The target is the molybdopterin synthase sulfur carrier subunit from Sphingomonadales.

Target sequence: MATKLIFLGRLEDLAGRAEDEMSPKAPLDWKGILEWLGDWYSSDLVDAVDGHRVKIAVNGALVADKSGIVVGDGDEIAFLPPVSGG

Starting minibinder sequence: SSPEDQRNMQAIEEVLPLARAKAEEFPLAIAARMQLGIDAAERIGDPNTAGAVRRLNRSVERIQNPAMPRADKVRELQDAIDLLARVLDRLRAN

Predicted starting complex, target first:
Amino acid sequence: MATKLIFLGRLEDLAGRAEDEMSPKAPLDWKGILEWLGDWYSSDLVDAVDGHRVKIAVNGALVADKSGIVVGDGDEIAFLPPVSGG
Amino acid sequence: SSPEDQRNMQAIEEVLPLARAKAEEFPLAIAARMQLGIDAAERIGDPNTAGAVRRLNRSVERIQNPAMPRADKVRELQDAIDLLARVLDRLRAN
Repeated sequence: MATKLIFLGRLEDLAGRAEDEMSPKAPLDWKGILEWLGDWYSSDLVDAVDGHRVKIAVNGALVADKSGIVVGDGDEIAFLPPVSGG
Repeated sequence: SSPEDQRNMQAIEEVLPLARAKAEEFPLAIAARMQLGIDAAERIGDPNTAGAVRRLNRSVERIQNPAMPRADKVRELQDAIDLLARVLDRLRAN
């Protein structure tokens, strides 16, 4: 029973993989997600996903405010690279 | 067209290759990426694409429904990617 992580585009390159899985004992908030990523991934990836330009989606829905994210069993969180538009 | 419209058209263009490449593998993540392109098309607000943009929003909503089987999500998503590409072509023709 797990939470799936998806890394797209250059975030896949930074992570070294397109997907991973967390098995938290309780739901994780954004701070908990960042701490988990810090345990297993480079600081470059953590800084990128915490940055303003990377968007986050939970179960296919874009999230407006990262600080409100909570994920648990059966959830999918995706880390989306920025689109340039100017 | 305005510099803002050009930036939005570029955002749509950037969504498409990654969406095509990963739609089968990660349909939910790609539905979210599609929303970035759909929102850009919506910001342009061209009446000649408004119906297609509404259809795209409905497709993403259906894909987000946990009850939709995965194979159906992938098929709907692939059709949505093609439609967004046609929206971009239309926007650039104006």

Every structure and effect described here is a computed prediction, with no laboratory measurement behind it.

## Candidate 1

What does R33Y do in the binder's second helix? It is expected to enhance affinity, and this candidate becomes the current lead. Arginine only grazes target L80, P81 and V83, whereas tyrosine rests against all three and target L8, and binder L18 gains contact with target P81. An aromatic ring probably suits this nonpolar patch better than a charged group.

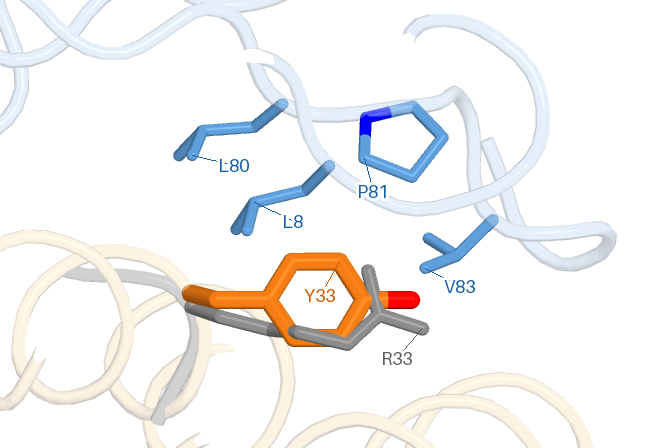
R33Y with the old side chain in gray, the new one in orange, and target L8, L80, P81 and V83 in blue. These views use one predicted model apiece and draw its polar contacts as dashes; the text goes by what most predictions agree on, which may be fewer bonds.

## Candidate 2

How does L36K fare, one turn along that helix? Predicted binding is weaker, so leucine stays. Lysine hydrogen-bonds to the backbone of target P81 and touches V83, but gives up leucine's contacts with target K55, L62 and L80. The new bond apparently cannot make up for that packing.

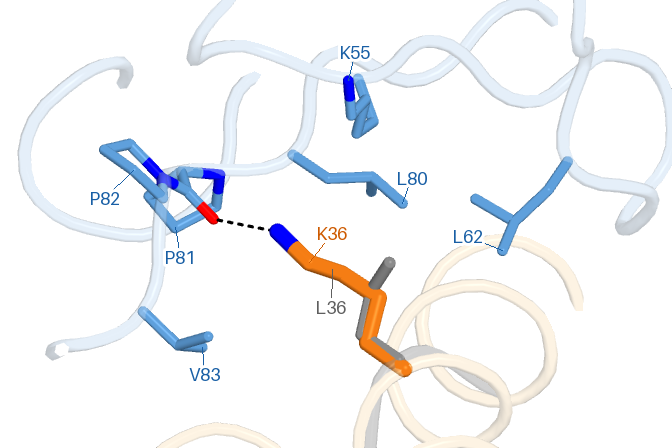
L36K beside target K55, L62, L80, P81, P82 and V83.

## Candidate 3

What comes of K22R+L28H+A29L? The candidate greatly underperforms the current lead in silico and is dropped. Position 22 keeps its salt bridge to target E12, while histidine trades packing against target N59 and G60 for a hydrogen bond to E76. Leucine at 29 reaches target A78 but loses the backbone hydrogen bond to E76, and binder I30 parts from target L8. Crowding at 29 is plausible, though no mutation is isolated.

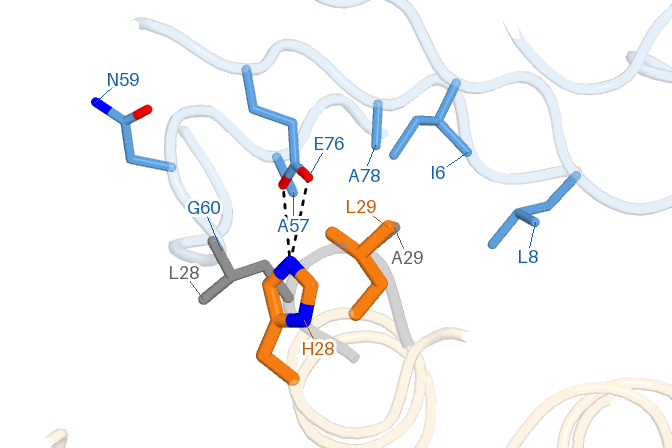
L28H+A29L near target I6, N59, G60, E76 and A78.

## Candidate 4

What about F26Y, in the loop after the binder's first helix? Predicted binding is about the same, and phenylalanine stays. Both rings lie against target I6, A18 and E19. Tyrosine adds a hydrogen bond to E19 without evident benefit, suggesting that the shared packing matters more.

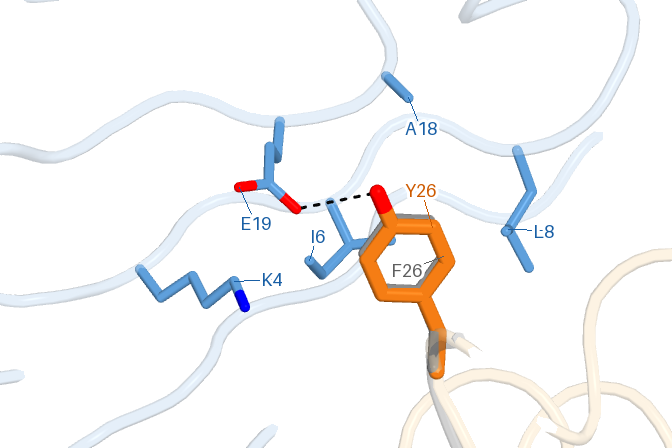
F26Y beside target I6, A18 and E19.

## Candidate 5

How does L28Y+A29I+Y33F compare with the current lead? It is predicted to be very harmful and is not kept. Tyrosine at 28 loses leucine's close fit against target N59 and G60. Isoleucine at 29 touches more of the target but lacks the backbone hydrogen bond to E76, and binder positions 30 and 33 both lose target L8. A larger residue at 29 may unseat the helix, although the three effects cannot be separated.

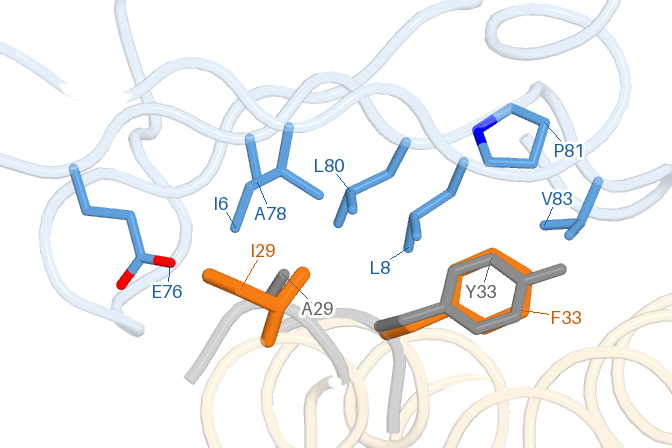
A29I+Y33F among target I6, L8, E76, A78, L80, P81 and V83.

## Candidate 6

What happens with A50R+Q64R+D79E, in the binder's third and fourth helices? Predicted binding is stronger, and all three mutations join the current lead. Positions 50 and 79 have no lasting target contact before or after. Arginine at 64 stays against target G60 and A61 but loses glutamine's hydrogen bond to the G60 backbone. These contacts do not explain the gain, and no single mutation can be credited.

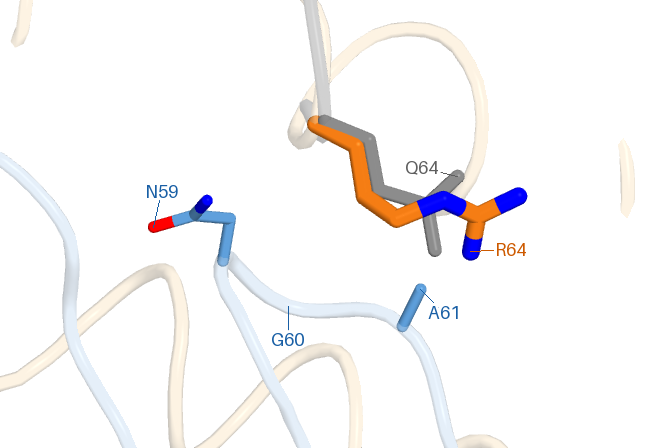
Q64R beside target N59, G60 and A61.

## Candidate 7

What is the effect of F26I+A29I+A32W? It is expected to reduce affinity sharply and is discarded. In the current lead, F26 covers target I6, A18 and E19, A29 meets target I6 and E76, and A32 sits against target G60. The candidate cannot be placed reliably on the target, so its contacts are unknown. Enlarging two closely packed alanines while removing the ring may spoil the fit.

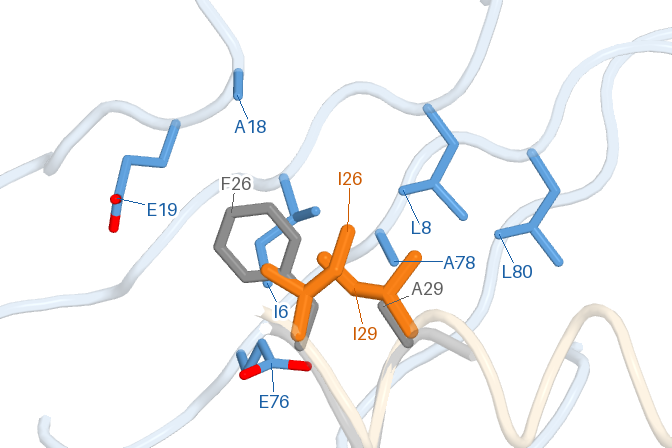
F26I+A29I laid onto the current lead's pose, near target I6, L8, A18, E19 and E76.

## Candidate 8

Where does E14M+L18F+D39E leave the design? It underperforms in silico, so the current lead stands. Methionine touches target V83 but cannot reproduce glutamate's hydrogen bonds to S84 and its backbone. Phenylalanine keeps target G9 while losing L8 and P81, and position 39 only skims target L62 either way. Either loss on the first helix could contribute.

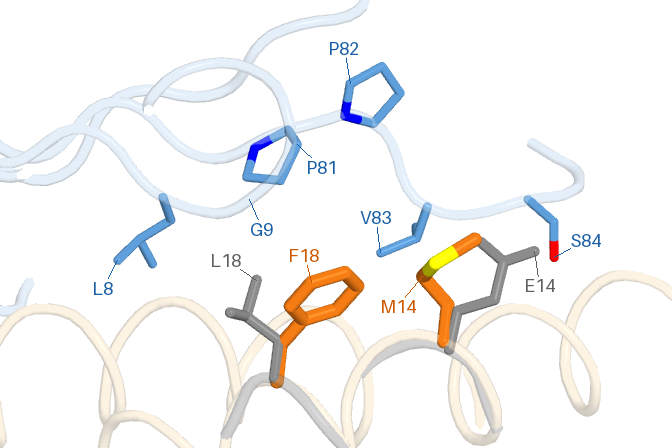
E14M+L18F with target L8, G9, P81, V83 and S84.

## Candidate 9

What does the charge reversal E25R do? It leaves predicted binding essentially unchanged and is not adopted. Binder E25 lies near the like-charged target E19, and arginine turns that pairing into a salt bridge. The chemistry looks favorable, but water may screen these charges enough that they count for little.

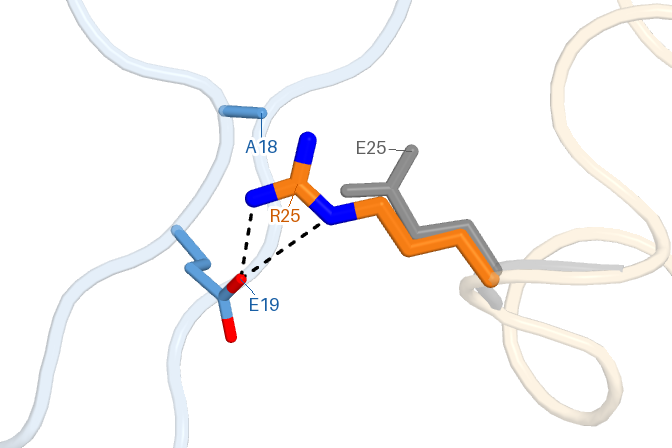
E25R beside target A18 and E19.

## Candidate 10

How does Q10E+F26L+R64D turn out? Predicted binding is much weaker, and the set is dropped. Leucine at 26 retains target I6 but loses A18 and E19. Position 10 loosens from target S84, position 64 loosens from target G60 and A61, and binder A29 loses its backbone hydrogen bond to target E76. The missing ring is one possible cause among several.

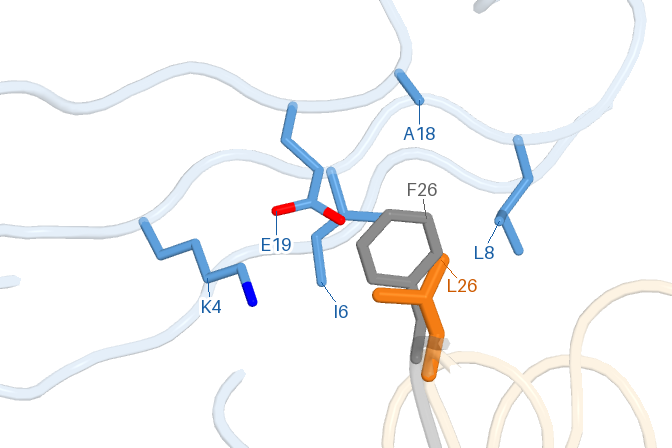
F26L near target I6, A18 and E19.

## Candidate 11

What follows from R90E in the binder's fourth helix? It outperforms the current lead in silico and is carried forward. Neither arginine nor glutamate makes steady contact with the target, so the interface offers no direct explanation. An effect on the binder's overall charge or fold is conceivable.

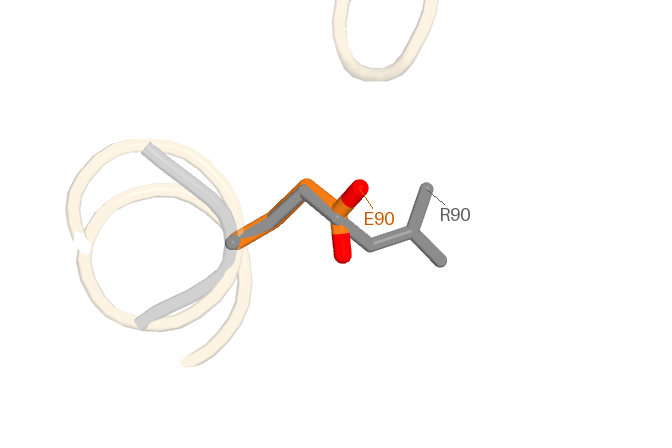
R90E, with no target residue close enough to draw.

## Candidate 12

And L18I+Y33F+R64L? Together they are predicted to be harmless, but bring no gain and are not kept. Phenylalanine preserves the contacts with target L8, L80, P81 and V83, suggesting that the ring at 33 matters more than its hydroxyl. Leucine at 64 still meets target G60 and A61. Isoleucine at 18 only brushes target L8, G9 and P81, and binder L28 loses target G60 and E76, without apparent net cost.

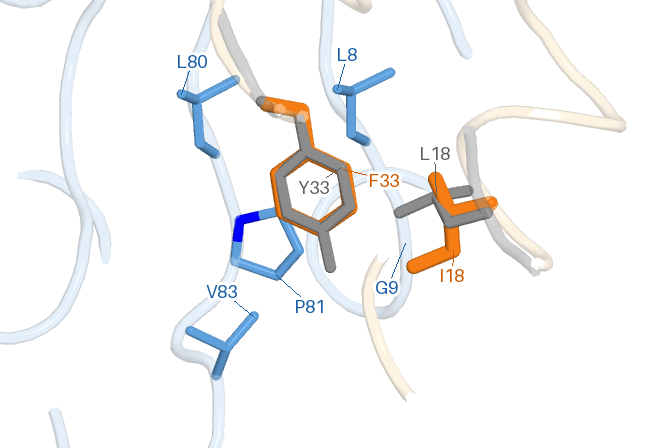
L18I+Y33F with target L8, G9, L80, P81 and V83.

## Candidate 13

Does Q35I change anything in the second helix? Expected affinity stays level, and glutamine remains. Both side chains lean on target L62, so making this contact more hydrophobic seems to add nothing.

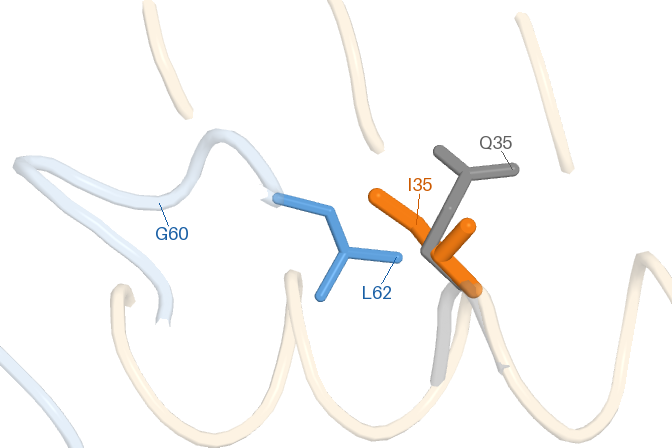
Q35I beside target G60 and L62.

## Candidate 14

How does Q10R perform in the first helix? It matches the current lead in silico and is left out. Glutamine and arginine each make only glancing contact with target S84 here, consistent with a position at the edge of the interface.

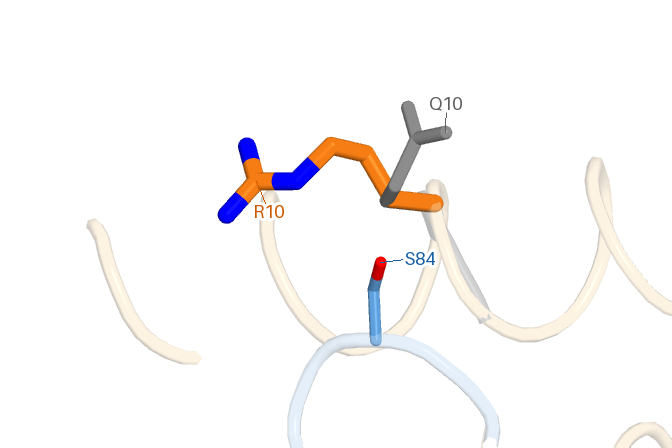
Q10R near target S84.

## Candidate 15

What does A11N bring? It is predicted to be harmless but no help, so alanine stays. Asparagine keeps the contact with target V83, touches G85 and hydrogen-bonds to the backbone of G85 and G86, while binder Y33 loses target V83. Bonds to the target's probably flexible tail may be worth little, or the gains and loss may cancel.

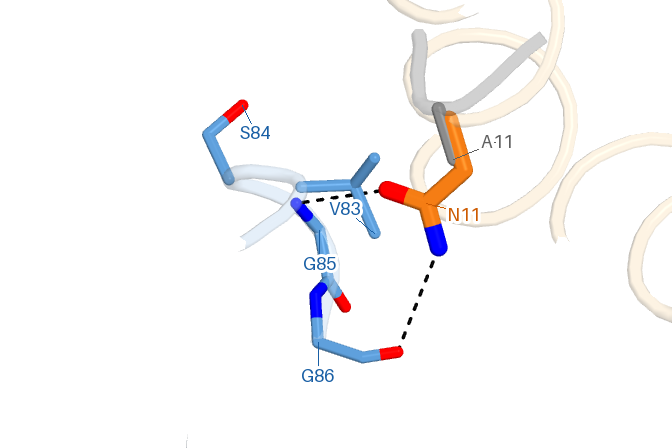
A11N with target V83, S84, G85 and G86.

## Candidate 16

How does the design respond to R64F? The mutation is expected to reduce affinity, and arginine is retained. Phenylalanine keeps target G60 but loses A61, and binder L28 slips from target G60 and E76. Candidate 12 tolerates those same L28 losses, so the ring's poorer fit at target A61 is the likelier explanation.

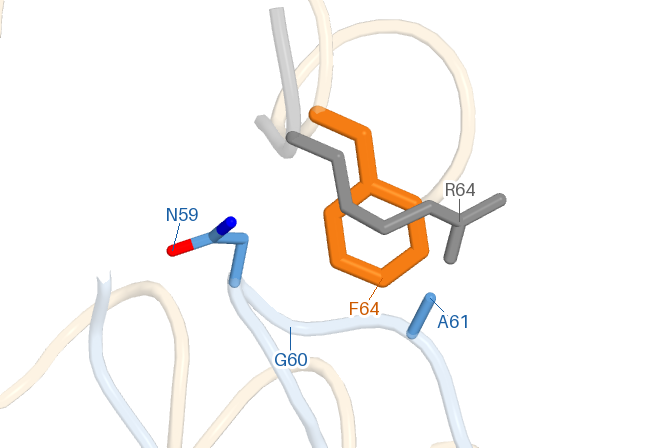
R64F beside target N59, G60 and A61.

## Candidate 17

What happens when A11P puts proline in the first helix? Predicted binding hardly moves, and the current lead is unchanged. Proline keeps alanine's contact with target V83 and adds S84, while binder L36 loses target K55. Proline often strains a helix, but no net penalty appears here.

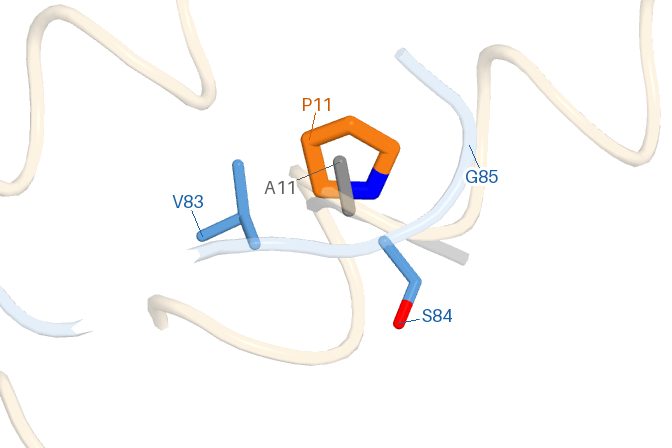
A11P near target V83, S84 and G85.

## Candidate 18

What does L18F do by itself? It is predicted to be harmful and is not kept. Leucine contacts target L8, G9 and P81, whereas phenylalanine meets only G9, as in candidate 8. Since the loosely touching isoleucine is tolerated in candidate 12, the ring's bulk or shape may matter more than the lost contacts alone.

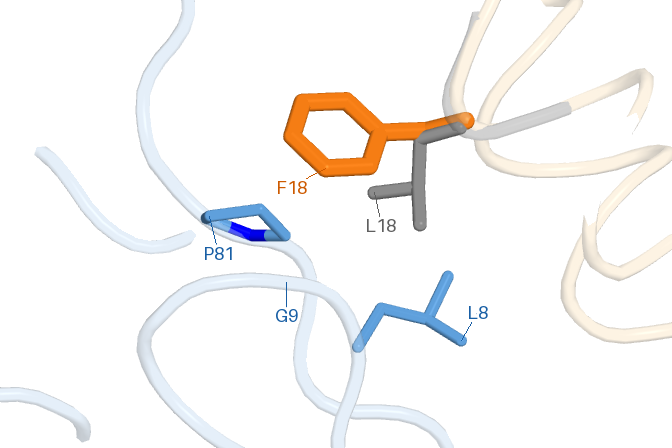
L18F beside target L8, G9 and P81.

## The resulting design

Which design comes out best overall? Candidate 11 does, carrying R33Y+A50R+Q64R+D79E+R90E. Its predicted binding is far stronger than that of the starting design, and its interface is modelled with confidence.

Final sequence: SSPEDQRNMQAIEEVLPLARAKAEEFPLAIAAYMQLGIDAAERIGDPNTRGAVRRLNRSVERIRNPAMPRADKVRELQEAIDLLARVLDELRAN

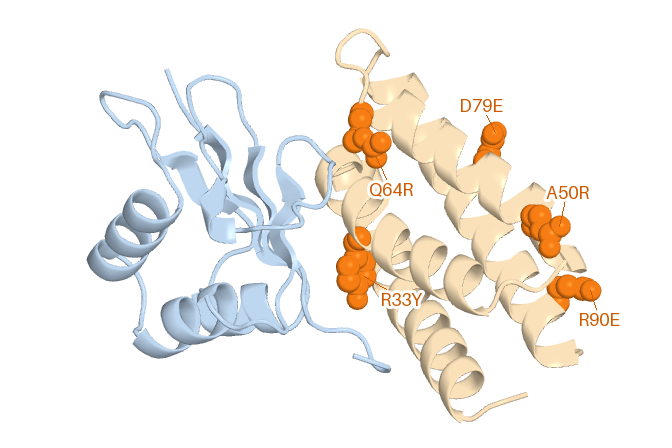
The whole final complex, with the target in pale blue, the binder in pale orange and the side chains of R33Y+A50R+Q64R+D79E+R90E as orange spheres.

What does this target want from a binder? The predictions favor well-fitted nonpolar packing: an aromatic ring at binder position 33 against target L8, L80, P81 and V83, leucine at 36 against target K55, L62 and L80, and an aliphatic side chain at 18 near target L8, G9 and P81. Phenylalanine or tyrosine at binder position 26 covers target I6, A18 and E19, and arginine at 64 suits target G60 and A61, with leucine tolerated in one combination.

Less certainly, because the evidence comes from combined mutations, they favor keeping binder L28, the small A29 and A32, and E14 with its hydrogen bonds to target S84. The backbone bond from binder A29 to target E76 is missing in each sharply worse candidate that can be placed. Binder K22 maintains a salt bridge to target E12, though its worth is untested. Away from the interface, glutamate is favored over arginine at 90 for unclear reasons.

The predictions argue against lysine at 36, phenylalanine at 18 or 64, and probably added bulk at 29. Binder positions 10, 11, 25 and 35 accept the mutations tried singly without gain, and the extra hydrogen bonds or salt bridge to target E19 and the target's tail bring no expected rise in affinity.